# Nanobody variants against a GCN5-related N-acetyltransferase

The target is a GCN5-related N-acetyltransferase: MPARTQQLTGALEIREGLEGLTPGRIMTLYRRAPLLRPVDDPRRVWQMFENSSLVLTAWHDGRLVGIARVLTDGVLYSYLCDLAVEPDVQGLGIGRRLIEAVLERCRGTELVLRDSDISAGFYARLGFERVHNAWMRRA

The starting nanobody, numbered sequentially along its chain: QLQLVESGGGLVQAGGSMRLSCAASGSIIDDNMGWHRQAPGKQRELVAAINDRGTYYDDSVKGRFTISRDNTKNTVYLQMNSLKVEDTAVYYCARWDLLSFDVAYWGQGTQVTVSS

Predicted complex (target, then binder):
């Protein structure tokens, strides 16, 4: 009978910046989440993070459990590029905590993201609205 | 509400081929779709995944399995060639959001059995 055998008993810590990250830790989290990105070279993965304006990480008992990666100009526009949470702690509000921290850090900008309709209710409760005038050119 | 229906499993001899299908009850164009498998006594493992930016394959199936999708039919396919006994497992179709911070949706699973 599986009860909740692990509970988040330690504090969940949200950090800003790249401290504690390595390409290996990022790629492991992304694979496990899973968050699919078409980059398998650790140097290119690291470049993605070094070139990002804002990176937030979530830590529990010294373990990396979540990442949010954002491009922002700090003035008008922000784009949430990645949000990934370890599967064994999904559903515990870590994703919400990370997005709320992004919203706080990017206050005053329009924050844009792409996600599926699966998460529409979640985003609506956080005050996001569907936009219908976006255009994308595939790489 | 979201429904995933797998089909195409069964018994096949080693070296053979099989194609799995997974029909979704709604549009999959903005989703990650994929296949996991679970052999008896083992943990479920990601086999292949596809979204609008590319594909992923576990090393054990690379070059033998091909994932594809037909967005007009909201269906994902797994073409499995050169099957090995080690590929015997229940295969689950999965659908999850593009930003992977919450719950995956799973099909009921389809048995694939590879006999020697």
């Amino acid at each position: 009978m599986p009860a909740r055998t692990q509970q988040l008993t330690g504090a969940l810590e949200i950090r800003e910046g790249l401290e504690g990250l390595t390409p290996g830790r990022i790629m492991t989290l992304y694979r496990r989440a899973p968050l699919l990105r078409p980059v398998d070279d650790p140097r290119r993965v690291w470049q993605m993070f070094e070139n990002s304006s804002l990176v937030l990480t979530a830590w529990h008992d010294g373990r990396l459990v979540g990442i949010a990666r954002v491009l922002t100009d700090g003035v008008l526009y922000s784009y949430l590029c990645d949000l990934a949470v370890e599967p064994d702690v999904q559903g515990l509000g870590i994703g919400r905590r990370l997005i709320e921290a992004v919203l706080e850090r990017c206050r005053g900008t329009e924050l844009v993201l792409r996600d599926s309709d699966i998460s529409a209710g979640f985003y609506a409760r956080l005050g996001f609205e569907r936009v219908h005038n976006a255009w994308m050119r595939r790489a | 509400q979201l429904q995933l229906v797998e089909s195409g499993g069964g018994l096949v001899q080693a070296g053979g081929s099989m194609r799995l299908s997974c029909a979704a009850s709604g549009s999959i164009i903005d989703d990650n779709m994929g296949w996991h498998r679970q052999a008896p006594g083992k943990q479920r493992e990601l086999v292949a995944a596809i979204n609008d930016r590319g594909t992923y394959y576990d090393d054990s199936v690379k070059g033998r399995f091909t994932i594809s999708r037909d967005n007009t039919k909201n269906t994902v396919y797994l073409q499995m060639n050169s099957l090995k006994v080690e590929d015997t497992a229940v295969y689950y179709c999965a659908r999850w959001d593009l930003l992977s911070f919450d719950v995956a949706y799973w099909g009921q699973g389809t048995q694939v059995t590879v006999s020697s």

All structures and binding effects here are computational predictions, with no experimental measurements behind them.

## CDR2 and the CDR3 tip

Step 1 is Y56M, in CDR2, where the tyrosine rests against target L36. The mutation is predicted to be harmful, and the start remains the running best. The variant cannot be placed reliably on the target, so a need for the aromatic ring is only a tentative explanation.

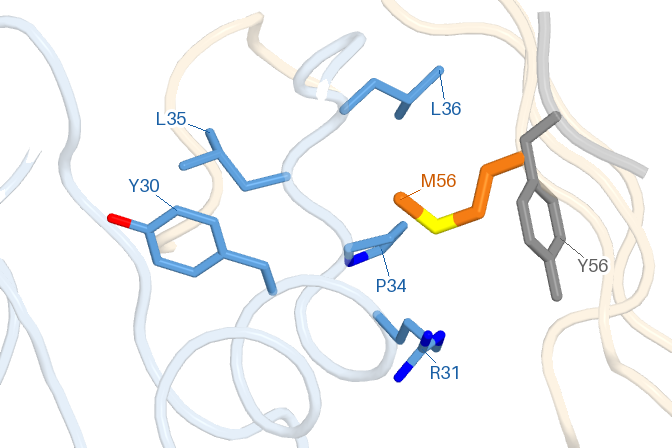
Y56M near target Y30, R31 and P34–L36, with the old side chain gray, the new one orange and target residues blue. In every panel, a dashed line is a polar contact in that particular model; the text goes by what most predictions agree on, which may be fewer bonds.

Step 2 makes S100A in CDR3. The serine touches target A33 and L35, hydrogen-bonds to the P34 backbone, and pairs its main chain with L83 and V85. Predicted to be helpful, S100A enters the running best. Alanine keeps that pairing, contacts target A33, P34 and L35, and adds a backbone hydrogen bond to Q90, while binder L46 also reaches target P34. This nonpolar spot probably suits a methyl group better than a hydroxyl.

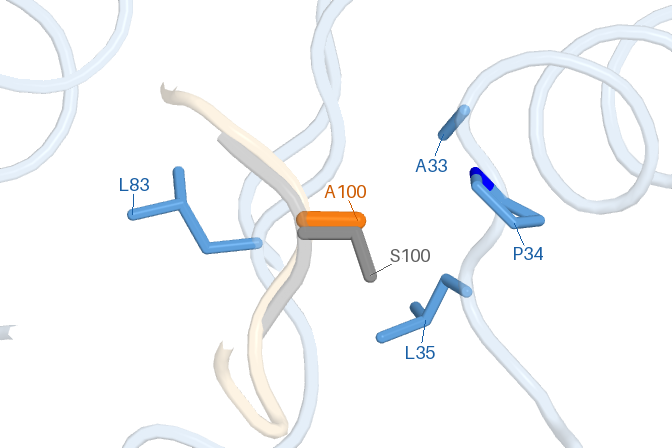
S100A with target A33, P34, L35 and L83.

Step 3 tries L99Y. The CDR3 leucine lies against target D82, L83 and D115, and its backbone hydrogen-bonds to D115. The change is predicted to be harmful and is dropped. Tyrosine bonds to the target backbone at L80 and R114, but both it and binder L98 lose contact with target D115. The larger ring may push the loop out of position.

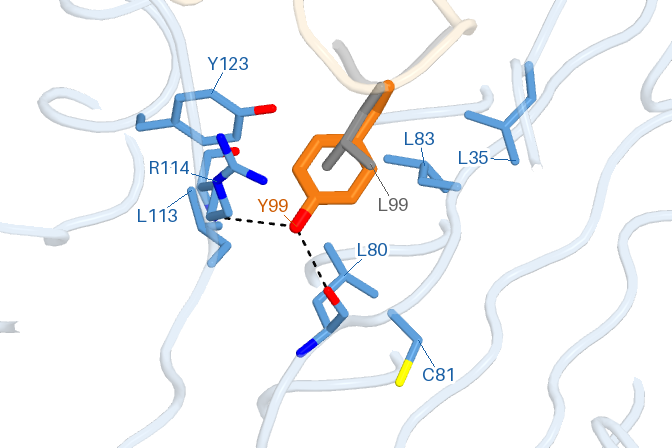
L99Y with target L80, C81, L83, L113 and R114.

Step 4, L99V, shortens the same leucine beside target D82, L83 and D115. This is predicted to be very harmful, so leucine stays. No dependable binding geometry emerges, though valine may be too short, or branch too near the backbone, to fill the site.

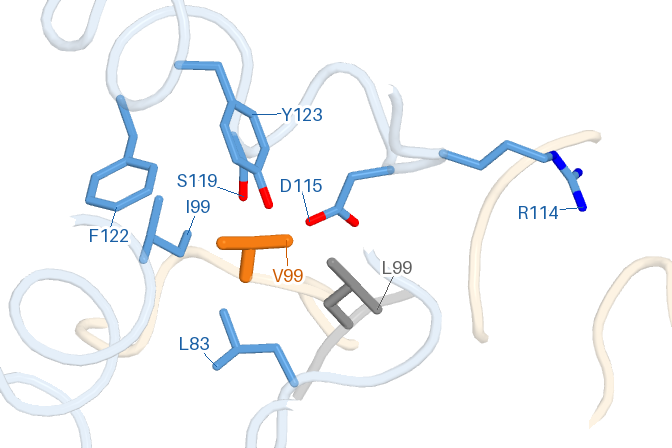
L99V overlaid on the earlier design's pose, with target L83, R114, D115, F122 and Y123.

Step 5 is D97S. This CDR3 aspartate hydrogen-bonds to target S119 and touches target D115, another negative charge. The prediction is that the mutation is helpful, and it joins S100A in the running best. Serine hydrogen-bonds to both target residues. The backbones of binder D30 and L98 gain bonds to target S116, and binder V103 meets target I118. Trading charge repulsion for a hydrogen bond is the likely benefit.

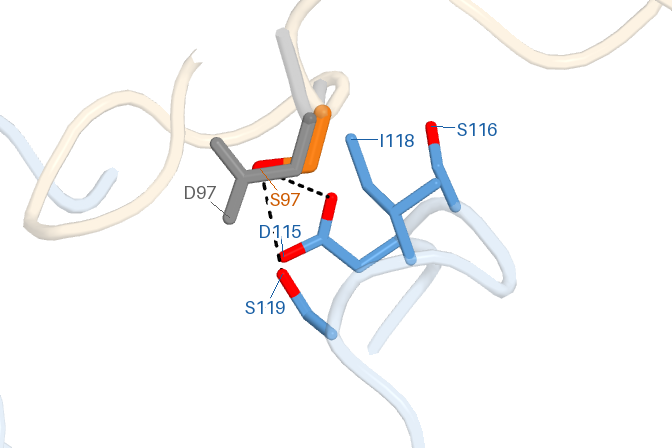
D97S with target D115, S116, I118 and S119.

## Around target R114, D115 and the neighbouring pocket

Step 6 makes D52S, at a CDR2 aspartate that forms salt bridges with target R114 and R138. It is predicted to be harmful and is not kept. Serine only grazes target R138, which suggests that the charge pairing matters.

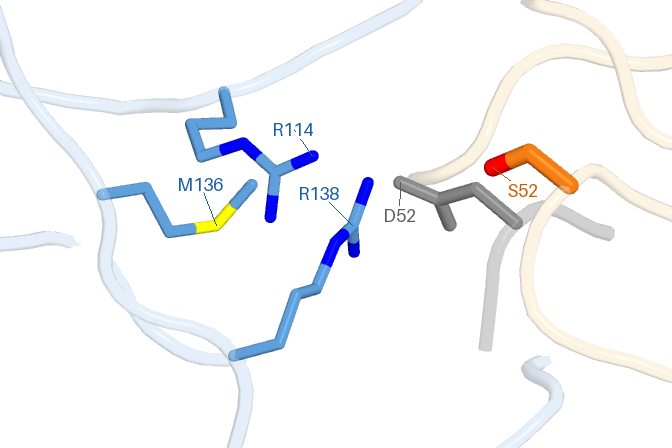
D52S with target R114, M136 and R138.

Step 7 repeats L99Y, now with D97S present and the leucine still against target D82, L83 and D115. Here the mutation is predicted to be very harmful, and the running best stands. The variant's placement is too uncertain for contacts to explain the larger penalty.

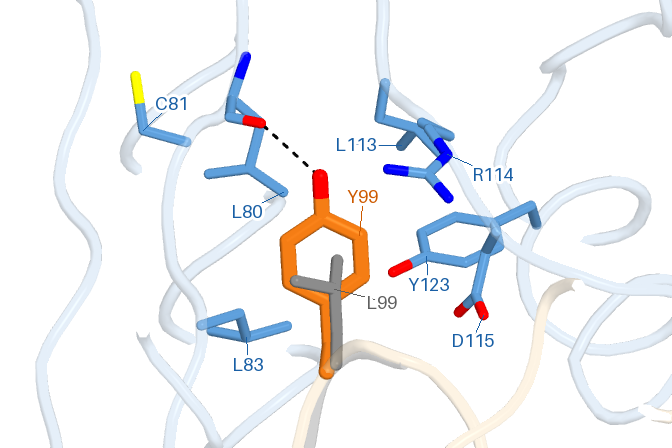
L99Y with target L80, L83, R114, D115 and Y123.

Step 8 tries L98N. This CDR3 leucine touches target D115, and its backbone bonds to D115 and S116. The swap is predicted to be harmless but brings no clear gain, so it is not carried forward. Asparagine retains the D115 contacts and bonds to target R37 and the R114 backbone, while the bonds from binder positions 30 and 98 to target S116 disappear. Gains and losses plausibly cancel.

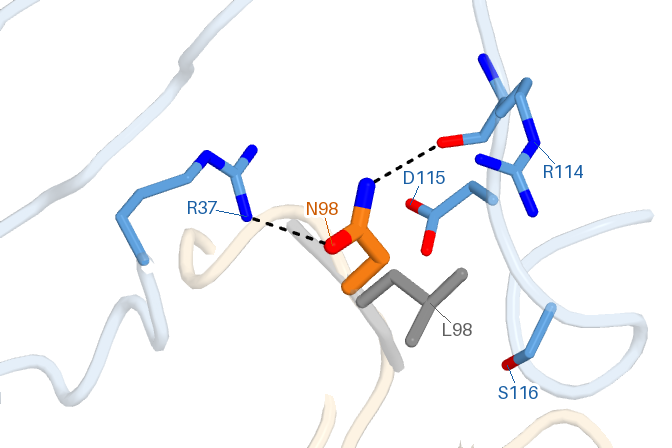
L98N with target R37, R114, D115 and S116.

Step 9 is F101M, at a CDR3 ring seated among target L83, V85, G95, F122 and Y123. Methionine is predicted to be harmless, about level with the running best, which keeps F101. It reaches all of those residues except V85. Elsewhere, binder L99 gains target L113, and binder S97 loses its bond to target S119. A long, flexible, nonpolar chain can apparently stand in for the ring.

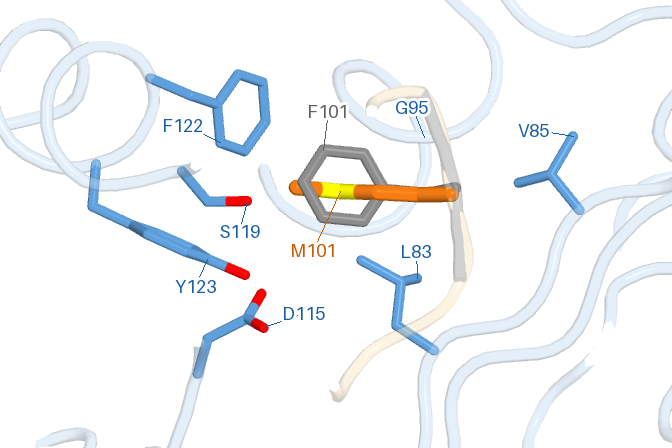
F101M with target L83, V85, G95, F122 and Y123.

Step 10, L99K, replaces the leucine that contacts target D82, L83 and D115. Predicted to be harmful, it is set aside. Lysine keeps these contacts and bonds to the target backbone at C81 and R114, but its charge lies near target R37. Binder D30 and L98 lose their bonds to target S116, as does binder D102 to target G91. Repulsion and the cost of burying a charge may outweigh the new bonds.

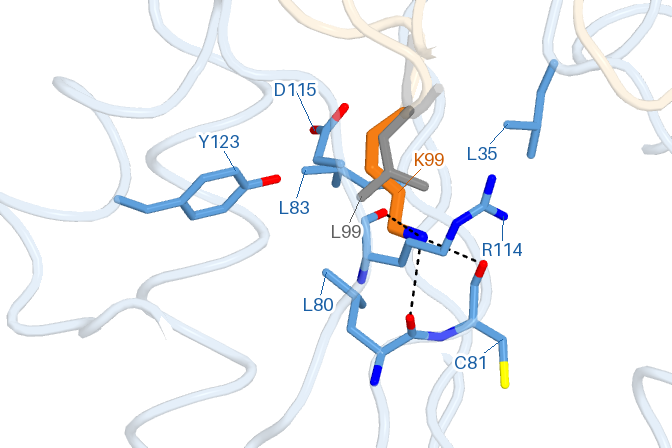
L99K with target L80, C81, L83, R114 and D115.

## Target I118 and its surroundings

Step 11 makes V103P in CDR3, where valine leans on target I118. The mutation is predicted to be very helpful, and the running best takes it alongside S100A and D97S. Proline touches target Q90 instead, and binder D31 picks up target I118. These modest changes hardly explain so large an effect, but proline may stiffen CDR3 in a shape that fits the site.

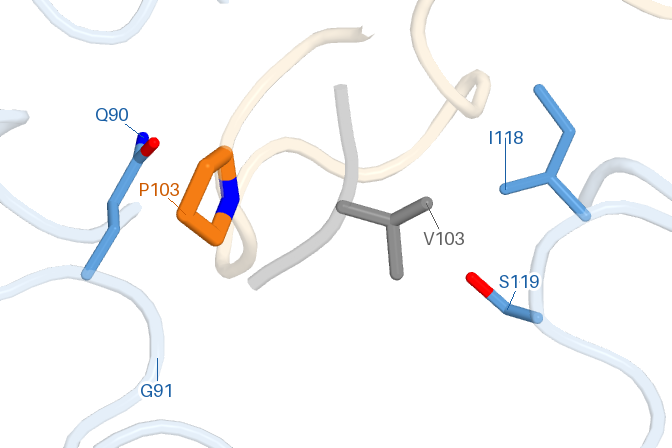
V103P with target Q90, G91, I118 and S119.

Step 12 is D31Y, in CDR1, where aspartate hydrogen-bonds to target S116 and touches I118. Tyrosine is predicted to be very harmful, so D31 stays. The ring contacts both target residues without the hydrogen bond, and binder Y56 loses target R37 and P38. The missing bond and a shift caused by the added bulk could both contribute.

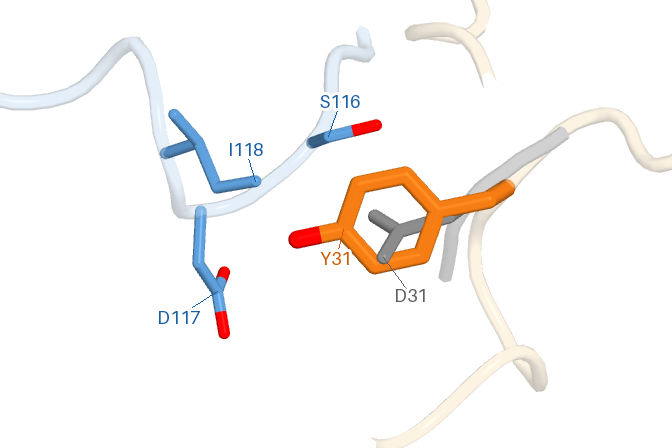
D31Y with target S116, D117 and I118.

Step 13 tries L99I, an isomer of the leucine beside target D82, L83 and D115. It is predicted to be very harmful and is discarded. Isoleucine trades target D82 for L113, while binder D31 and R95 both lose target I118. As with valine, branching next to the backbone may distort the loop's fit.

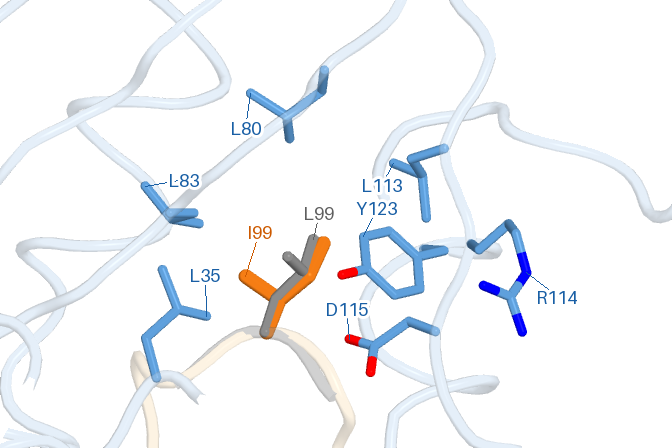
L99I with target L80, L83, L113, R114 and D115.

## The target's L36 loop and the F122 pocket

Step 14 makes N32V, at a CDR1 asparagine in contact with target L36. The running best is unchanged, as the mutation is predicted to be very harmful. Valine still touches L36, but binder W96 loses its bond to the target P34 backbone, and binder Y56 moves from target R37 and P38 to R31. Asparagine may help position these binder side chains.

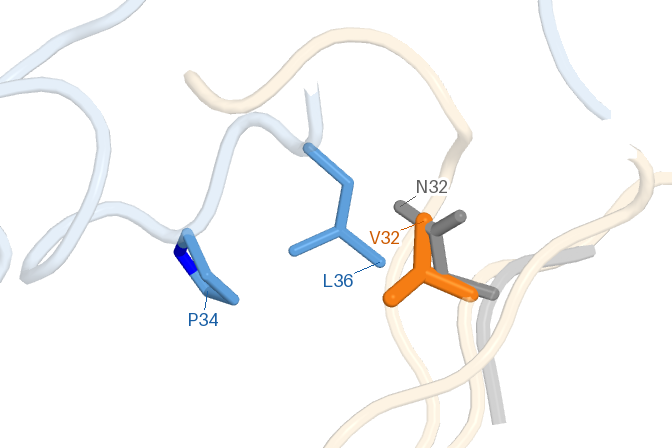
N32V with target P34 and L36.

Step 15 is Y56D, with the tyrosine now spanning target L36, R37 and P38. Aspartate is predicted to be harmful and is not adopted. It only brushes L36 and makes no salt bridge to R37. Together with Y56M, this suggests that the target loop favors a broad aromatic surface.

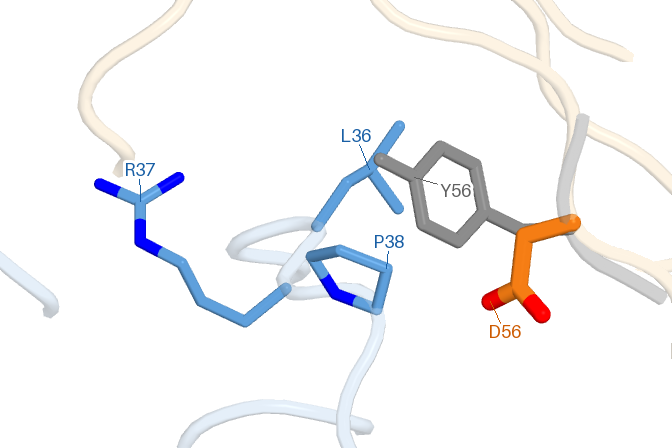
Y56D with target L36, R37 and P38.

Step 16 tries F101L in the pocket lined by target L83, V85, G95, F122 and Y123. The change is predicted to be harmful, so phenylalanine remains. Leucine contacts only target L83 and F122, probably because it lacks the reach of phenylalanine or methionine.

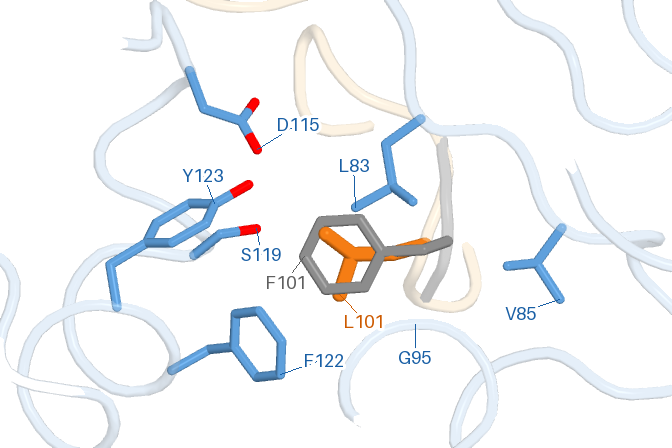
F101L with target L83, V85, G95, F122 and Y123.

## The whole interface

The best design overall carries D97S, S100A and V103P. Together they are predicted to be very helpful relative to the start, and the interface is modelled with confidence.

Its sequence: QLQLVESGGGLVQAGGSMRLSCAASGSIIDDNMGWHRQAPGKQRELVAAINDRGTYYDDSVKGRFTISRDNTKNTVYLQMNSLKVEDTAVYYCARWSLLAFDPAYWGQGTQVTVSS

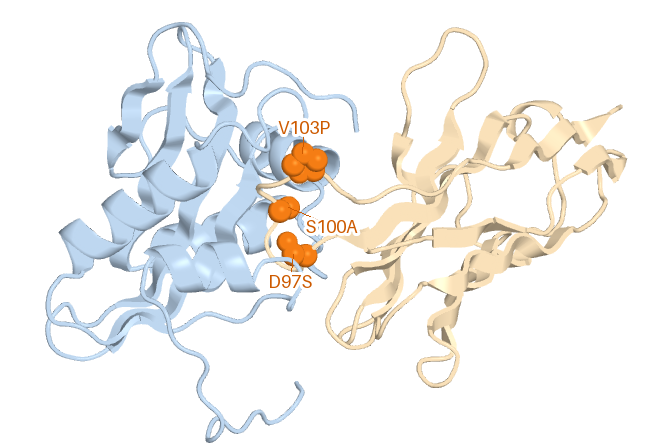
The final complex, with the target pale blue, the binder pale orange and side chains that differ from the start as orange spheres.

The predictions favor an interface built around binder CDR3. Position 99 prefers leucine against target D82, L83 and D115. Alanine at 100 suits target A33 and L35 while its backbone pairs with L83 and V85. Position 101 needs a nonpolar side chain with reach, such as phenylalanine or methionine. Neutral serine at 97 and proline at 103 support this core, and position 98 tolerates asparagine.

Outside CDR3, they favor keeping binder D52 for target R114 and R138, binder D31 for target S116, and binder N32 and Y56 along the target's L36 loop. They disfavor a negative charge at 97 beside target D115, a bulky, positively charged or β-branched residue at 99, leucine at 101, and any swap that gains local contacts while pulling neighbouring residues off the target.